The target was the ATP-dependent DNA helicase PIF1-like from Octopus.

Target sequence, possibly a single domain of the protein: MWKLPLLEQLPGERHIFNSIDTVFNINEAEDYPVEFLNSLTPPGLPPYSFHLKIGAPVMLFGNLDPPKLCNGTQLIIKKMMLTVFETTILTGKPSSEPVYIPRIPLIPSDMPFQYKRLQFPLKQLCNGY

Starting minibinder sequence: PLSRIKIIERFKELGLGDYTKKVKKLVKLMTDEEADVFLEAIEQFKDNPEILKVMVDDILENQ

Backbone model:
């Protein structure tokens, strides 16, 4: 298996994709400004700020379209579009067909309040500075 | 421009006709290439209307 590259070692421009974080209870919005929600890093959620390049290896969180797109599926970013990434499956046999990954709403389970993070359900497999 | 028309019609065919106004707004924001990709993405998720709705709502919430 090839060593996973650092993000900065990949050619091309770095693209940044910020999540949209909102509280469920609008009466709590004054207590939980969006900047505070953005700073949270609950386990099992993607980060507020997702940094990517074309060709970056990523891993899928959760089951988006089982059995093909399930938790742990490894993907290569091919195109980064307004609402969706075009990818290919890194380890799948004849996986030249594109697979599309959208942002989905993600809700952390162990918080004293409920909020939603709308973000690509991906974990970066390479490090970025 | 042909992909934008196909996107609108495809949402209606998939039972998401209540999203027509949103989809018309969405396709105006897309380049031709983005519309082509989005049309293919719709086919991947044709059996999951909640994901299709999220894809449209995501862009509109980022306005």
């Amino acid at each position: 298996m090839w060593k996973l590259p650092l993000l900065e070692q990949l050619p091309g421009e770095r693209h940044i994709f910020n999540s949209i974080d909102t509280v469920f209870n609008i009466n709590e919005a004054e207590d939980y400004p969006v900047e505070f929600l953005n700073s949270l890093t609950p386990p099992g959620l993607p980060p507020y700020s997702f940094h990517l390049k074309i060709g970056a290896p990523v891993m899928l969180f959760g089951n988006l379209d089982p059995p093909k797109l399930c938790n742990g599926t490894q993907l290569i970013i091919k195109k980064m579009m307004l609402t969706v990434f075009e990818t290919t499956i890194l380890t799948g046999k004849p996986s030249s067909e594109p697979v599309y990954i959208p942002r989905i709403p993600l809700i952390p389970s162990d918080m004293p309040f409920q909020y939603k993070r709308l973000q690509f359900p991906l974990k970066q497999l390479c490090n970025g500075y | 421009p042909l992909s934008r028309i196909k996107i609108i019609e495809r949402f209606k065919e998939l039972g998401l006709g209540d999203y027509t106004k949103k989809v018309k707004k969405l396709v105006k924001l897309m380049t031709d290439e983005e519309a082509d990709v989005f049309l293919e993405a719709i086919e991947q998720f044709k059996d999951n209307p909640e994901i299709l709705k999220v894809m449209v709502d995501d862009i509109l919430e980022n306005q």

Nothing was measured at the bench, so all structures and effects on binding described here are computed predictions.

The first mutant carried A41W in helix 3 of the binder, where the alanine rested against target Y100. It underperformed in silico, and the starting design remained the current lead. The complex could not be modelled with confidence, perhaps because an indole was too bulky for the space beside Y100.

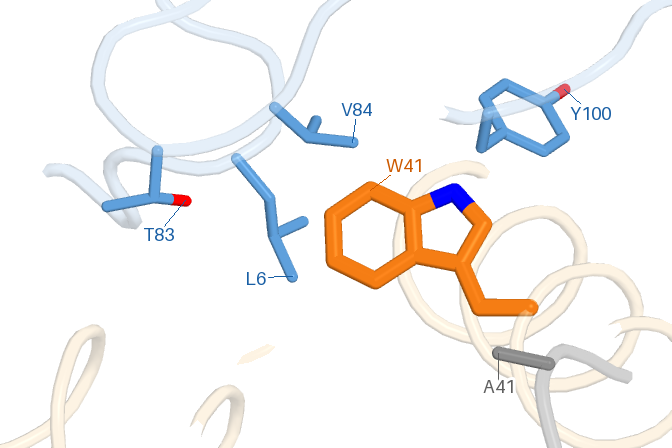
Binder mutation A41W, with the old side chain in gray, the new one in orange, and target L6, T83, V84 and Y100 in blue. Throughout, dashed lines are the polar contacts of just the one model drawn; the text counts only contacts that most of the models share.

D58Q, in helix 4, neutralized an aspartate that formed a salt bridge with target R103 and lay against L118. Computed binding hardly moved, and the mutation was not kept. The glutamine hydrogen-bonded to R103 and touched target T83 instead of L118, so a neutral polar partner seemed able to stand in for the charge.

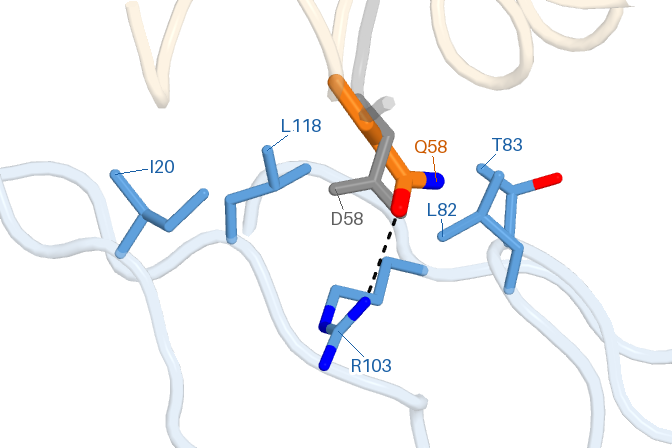
D58Q among target I20, T83, R103 and L118.

E40D shortened a helix 3 glutamate that leaned on target Y100 and hydrogen-bonded to it, while sitting near the like charge of target E86. The calculation had no real preference, so E40 stayed. The aspartate still touched Y100 but gave up both the hydrogen bond and the close approach to E86, effects that may have cancelled.

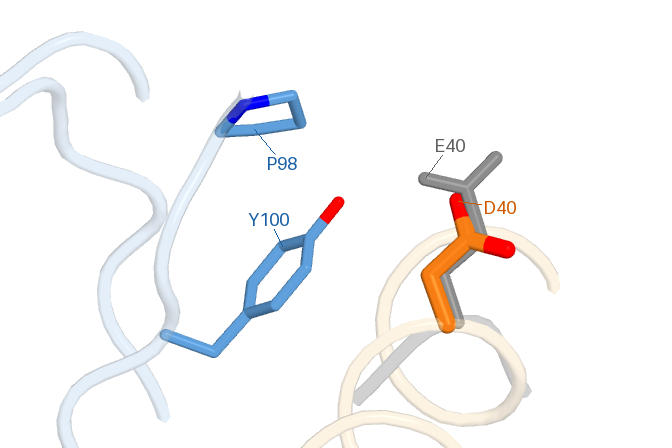
E40D beside target P98 and Y100.

The next mutant combined E33L with E61D. Binder E33, in helix 3, paired with target K79 and lay against M81, whereas E61, in helix 4, only grazed target L118. Computed binding went down sharply, and no reliable pose emerged. Leucine could not have kept the salt bridge, but this mutant alone could not apportion the loss.

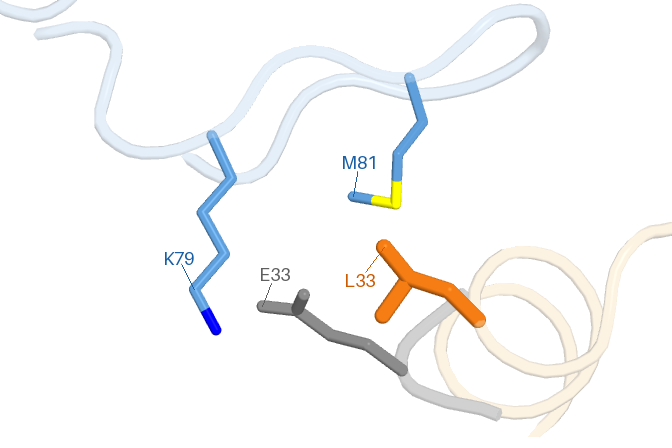
E33L with target K79 and M81.

E33L was then made by itself, replacing the partner of target K79 while leaving binder E61 intact. It was predicted to bind worse than the current lead, though less severely than the double mutant. The placement was again uncertain. The carboxylate probably mattered in this pose, and E61D appeared to have added a cost despite its marginal position.

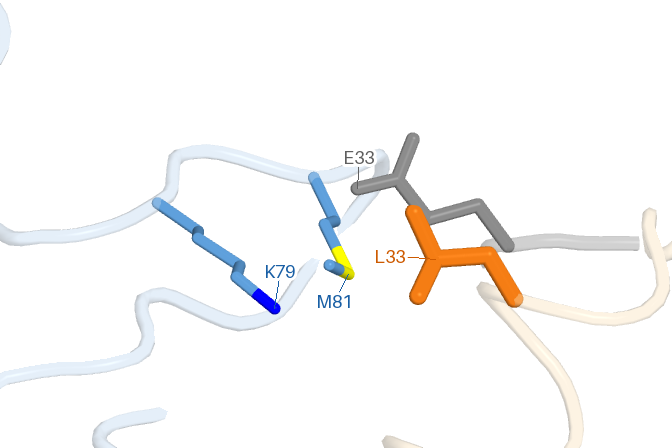
The single mutation E33L near target K79 and M81.

E33K reversed the charge facing target K79 and came together with Q44D. Binder Q44, in helix 3, lay across target V99 and Y100 and hydrogen-bonded to the Y100 backbone. The pair was strongly disfavored by the calculation and gave no trustworthy complex. A lysine might repel K79, and a short aspartate might miss the backbone, but the two effects were not separated.

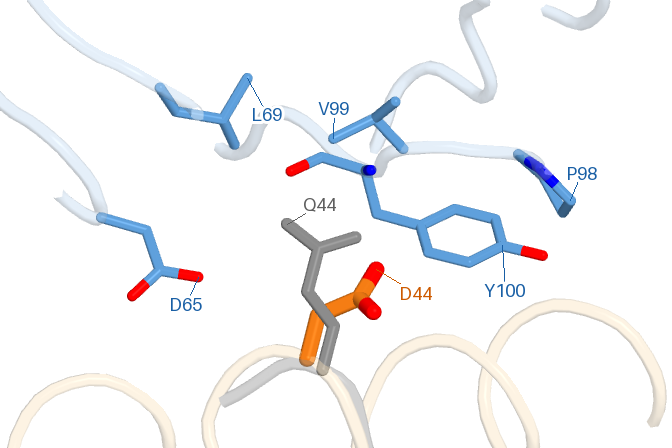
Q44D laid onto the earlier design's pose, with target D65, V99 and Y100.

I51F enlarged a helix 4 residue that only brushed target L64 and P102. This mutant underperformed the current lead in silico. The ring did settle against target L64, P102 and I104, but binder E40 lost its hydrogen bond to Y100 and binder F38 left target T83. Extra bulk here may have been accommodated at the expense of helix 3.

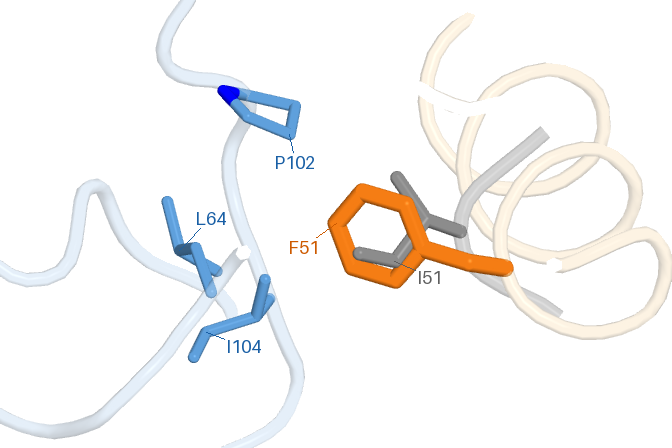
I51F against target L64, P102 and I104.

Q44R put a long, charged side chain in place of the glutamine that gripped the backbone of target Y100. Computed binding fell steeply, and the model could not settle on a pose. Arginine donates hydrogen bonds readily, so the likely problem was its size or charge at a site that suited a neutral amide.

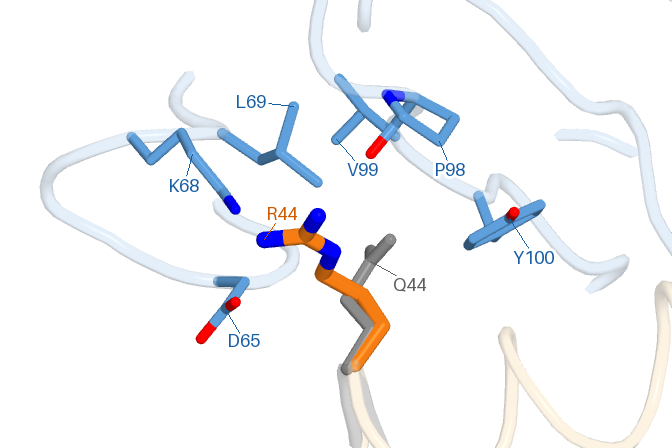
Q44R laid onto the earlier design's pose, near target D65, K68, V99 and Y100.

K6E reversed a charge in helix 1, at a position with no persistent target contact. The mutant was predicted to bind better and became the current lead. The glutamate did not engage the target either, and elsewhere binder F38 and D58 lost packing against target T83 and R103, respectively. The contacts did not explain the gain.

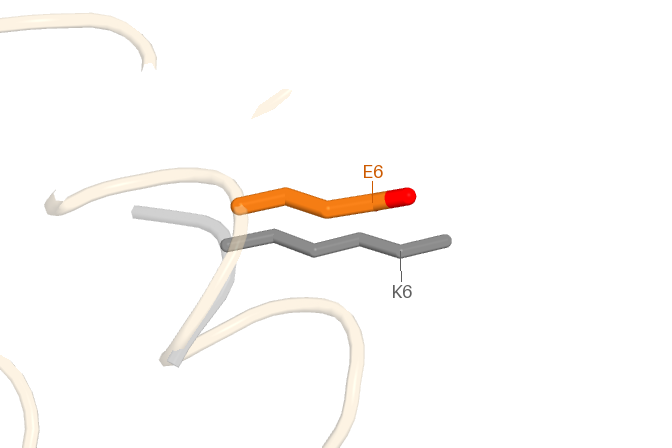
K6E, with no target residue close enough to be drawn.

On that background, F45H altered a helix 3 phenylalanine nestled among target L64, Y100 and P102. It was predicted to bind much worse and was dropped. No dependable pose was found, possibly because the smaller, more polar imidazole was a poor match for this largely hydrophobic patch.

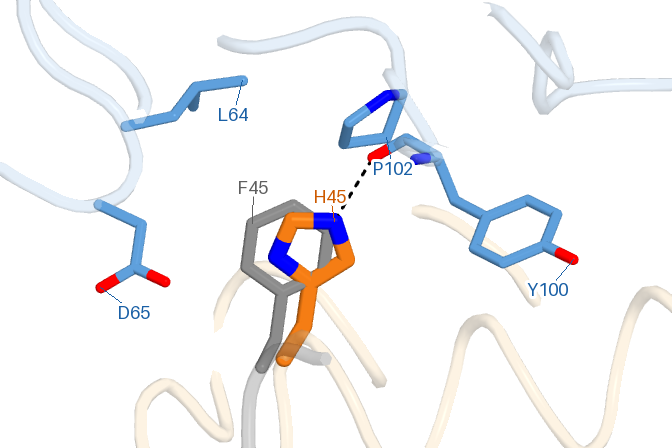
F45H among target L64, D65, Y100 and P102.

A41I returned to the alanine beside target Y100, this time with a branched aliphatic side chain. Computed binding went up, and the mutation joined K6E in the current lead. The isoleucine touched target V84 as well as Y100, and binder M55 also reached V84, although binder F45 came away from Y100. The site apparently had room for a moderate hydrophobe, even though tryptophan had been disfavored.

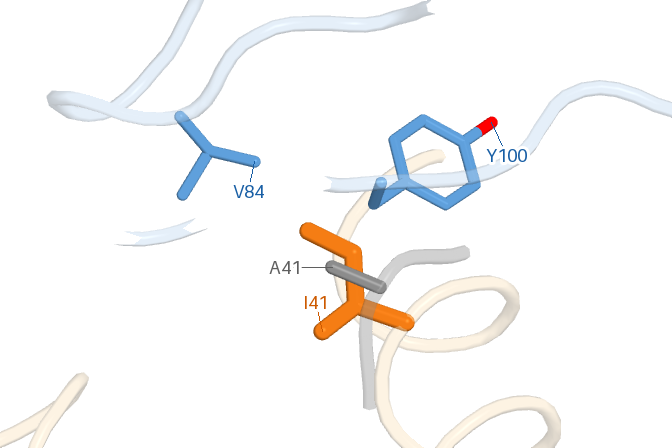
A41I with target V84 and Y100.

V54I added a methyl group to a helix 4 valine that sat on target P105. Predicted binding was essentially unchanged, and the valine was retained. Isoleucine made the same contact, suggesting that the extra carbon found little to bury. A hydrogen bond appeared between binder N48 and the backbone of target L64, without evident benefit.

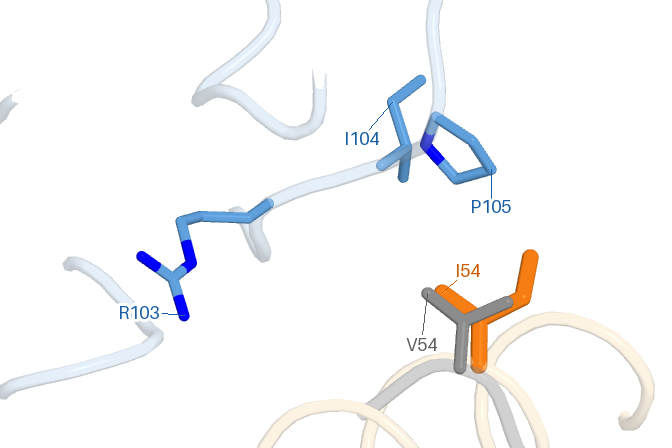
V54I next to target R103, I104 and P105.

Q44L was paired with I59M, changing both the glutamine bound to the target Y100 backbone and a helix 4 isoleucine resting on target L82. This mutant fell far short of the current lead in silico. The binder shifted, with L44 lying against target D65, M59 only skimming target L82, T83 and V84, and binder E40 losing its hydrogen bond to Y100. A leucine side chain cannot hydrogen-bond, which was a plausible cause, though I59M may have contributed.

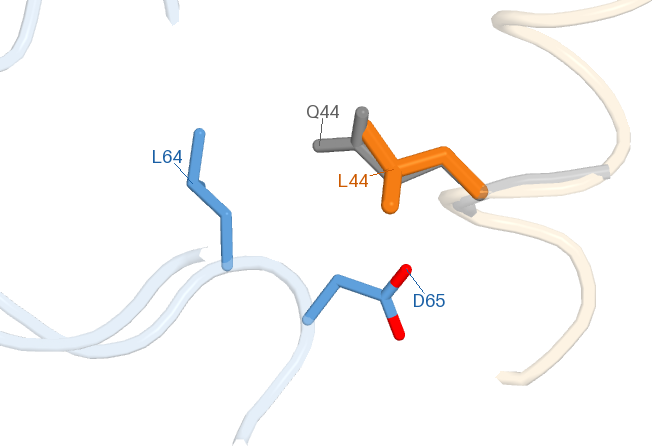
Q44L near target L64 and D65, with the old binder laid onto the new pose.

Q44N kept the amide that met target Y100 but shortened its reach by one methylene. The calculation disfavored it heavily, and the pose became uncertain. Taken with the other mutations at this position, that suggested the backbone hydrogen bond needed both the length and the neutral amide of glutamine.

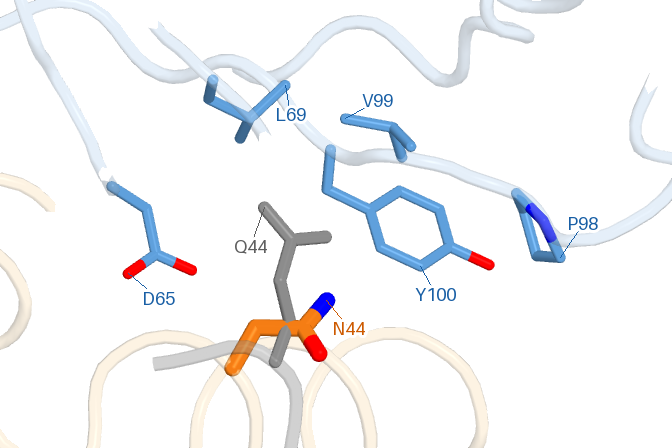
Q44N with target D65, V99 and Y100.

E34V and I41Y were made together in helix 3, where E34 touched target L82 and I41 lay against target V84 and Y100. Computed binding dropped a long way, with no convincing complex. An oversized aromatic at 41 would echo the tryptophan result, but valine is also a poor helix former, and neither mutation was tested alone.

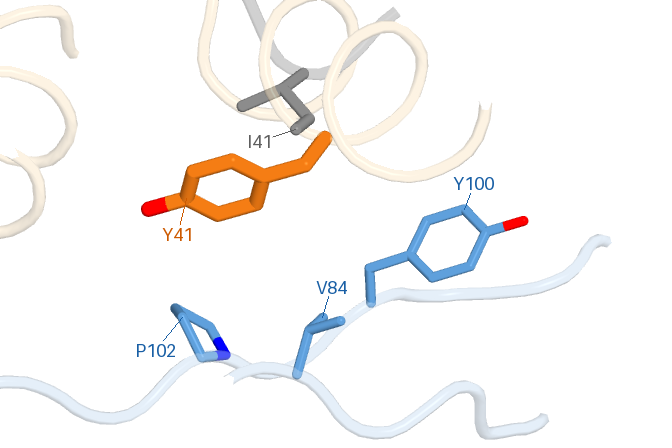
I41Y beside target V84, Y100 and P102.

Another helix 3 mutant combined V37L with F45Y. Binder V37 rested on target M81 and Y100, and F45 by now contacted target L64, D65 and P102. The mutant outperformed the current lead in silico and replaced it, carrying both mutations forward. In a shifted pose, L37 kept the valine's partners, while Y45 lay against target L64, D65 and L69 and hydrogen-bonded to the Y100 backbone. Binder M30 and E34 picked up target W2, and binder N48 bonded to the L64 backbone. Tyrosine offered an attractive explanation, since it preserved the six-membered ring while adding a hydroxyl, but its share could not be separated from that of L37.

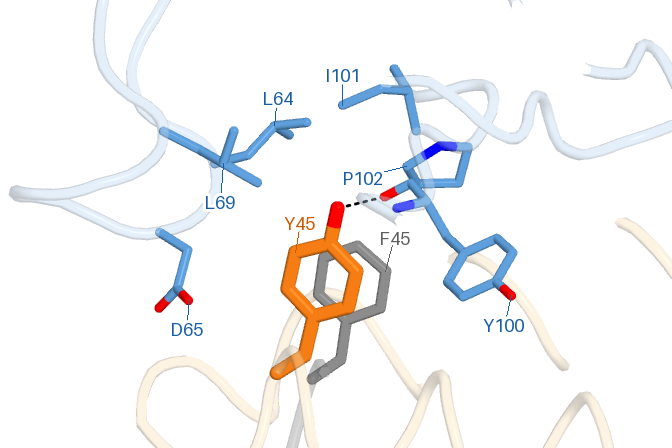
F45Y among target L64, D65, L69, Y100 and P102.

V54I was revisited in this new pose, where the valine touched target I104 as well as P105. Once more the calculation was indifferent, and the mutation was left out. Isoleucine kept the same neighbors while binder Y45 gained contact with target P102, so either branched residue seemed adequate at 54.

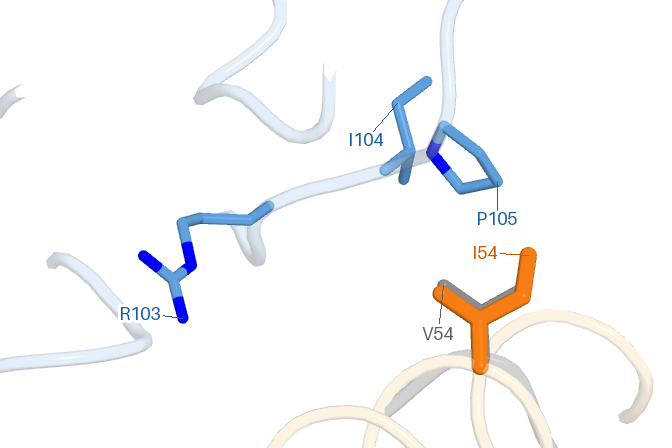
V54I in the updated binder, with target R103, I104 and P105.

The best design overall carried K6E, V37L, A41I and F45Y. It was predicted to bind far better than the starting design, with a confidently modelled interface.

Final minibinder sequence: PLSRIEIIERFKELGLGDYTKKVKKLVKLMTDEEADLFLEIIEQYKDNPEILKVMVDDILENQ

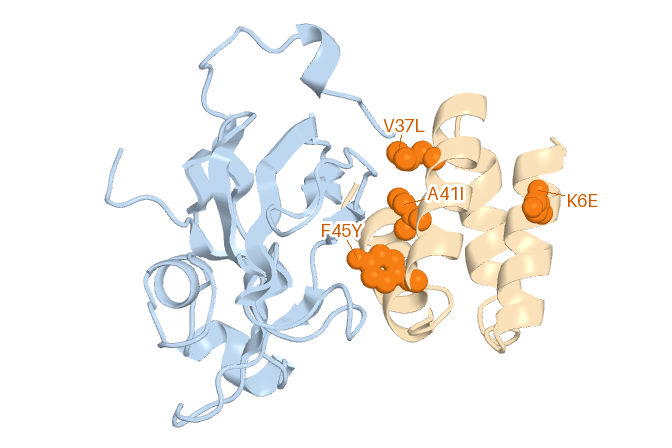
The final complex, with the target in pale blue, the binder in pale orange, and side chains that differ from the start as orange spheres.

Overall, the predictions favored a binder whose helix 3 enclosed target Y100, covering its ring and hydrogen-bonding to its backbone. That meant glutamine at binder position 44, a medium aliphatic such as isoleucine at 41, and a six-membered aromatic at 45, best as tyrosine in combination with leucine at 37. Helix 4 supplied hydrophobic support, with M55 on target V84 and P102 and either valine or isoleucine at 54 on target I104 and P105. Binder M30, E34, F38 and I59 gathered around target W2, though the value of that patch was not tested.

The calculations tolerated either acid at binder position 40 and either aspartate or glutamine at 58, opposite target R103, and they preferred glutamate at 6 for no visible reason. They argued against any tested replacement of Q44, large aromatics at 41, histidine at 45 and phenylalanine at 51. Losing E33 was also disfavored in the starting pose, although its salt bridge to target K79 was absent from the final model.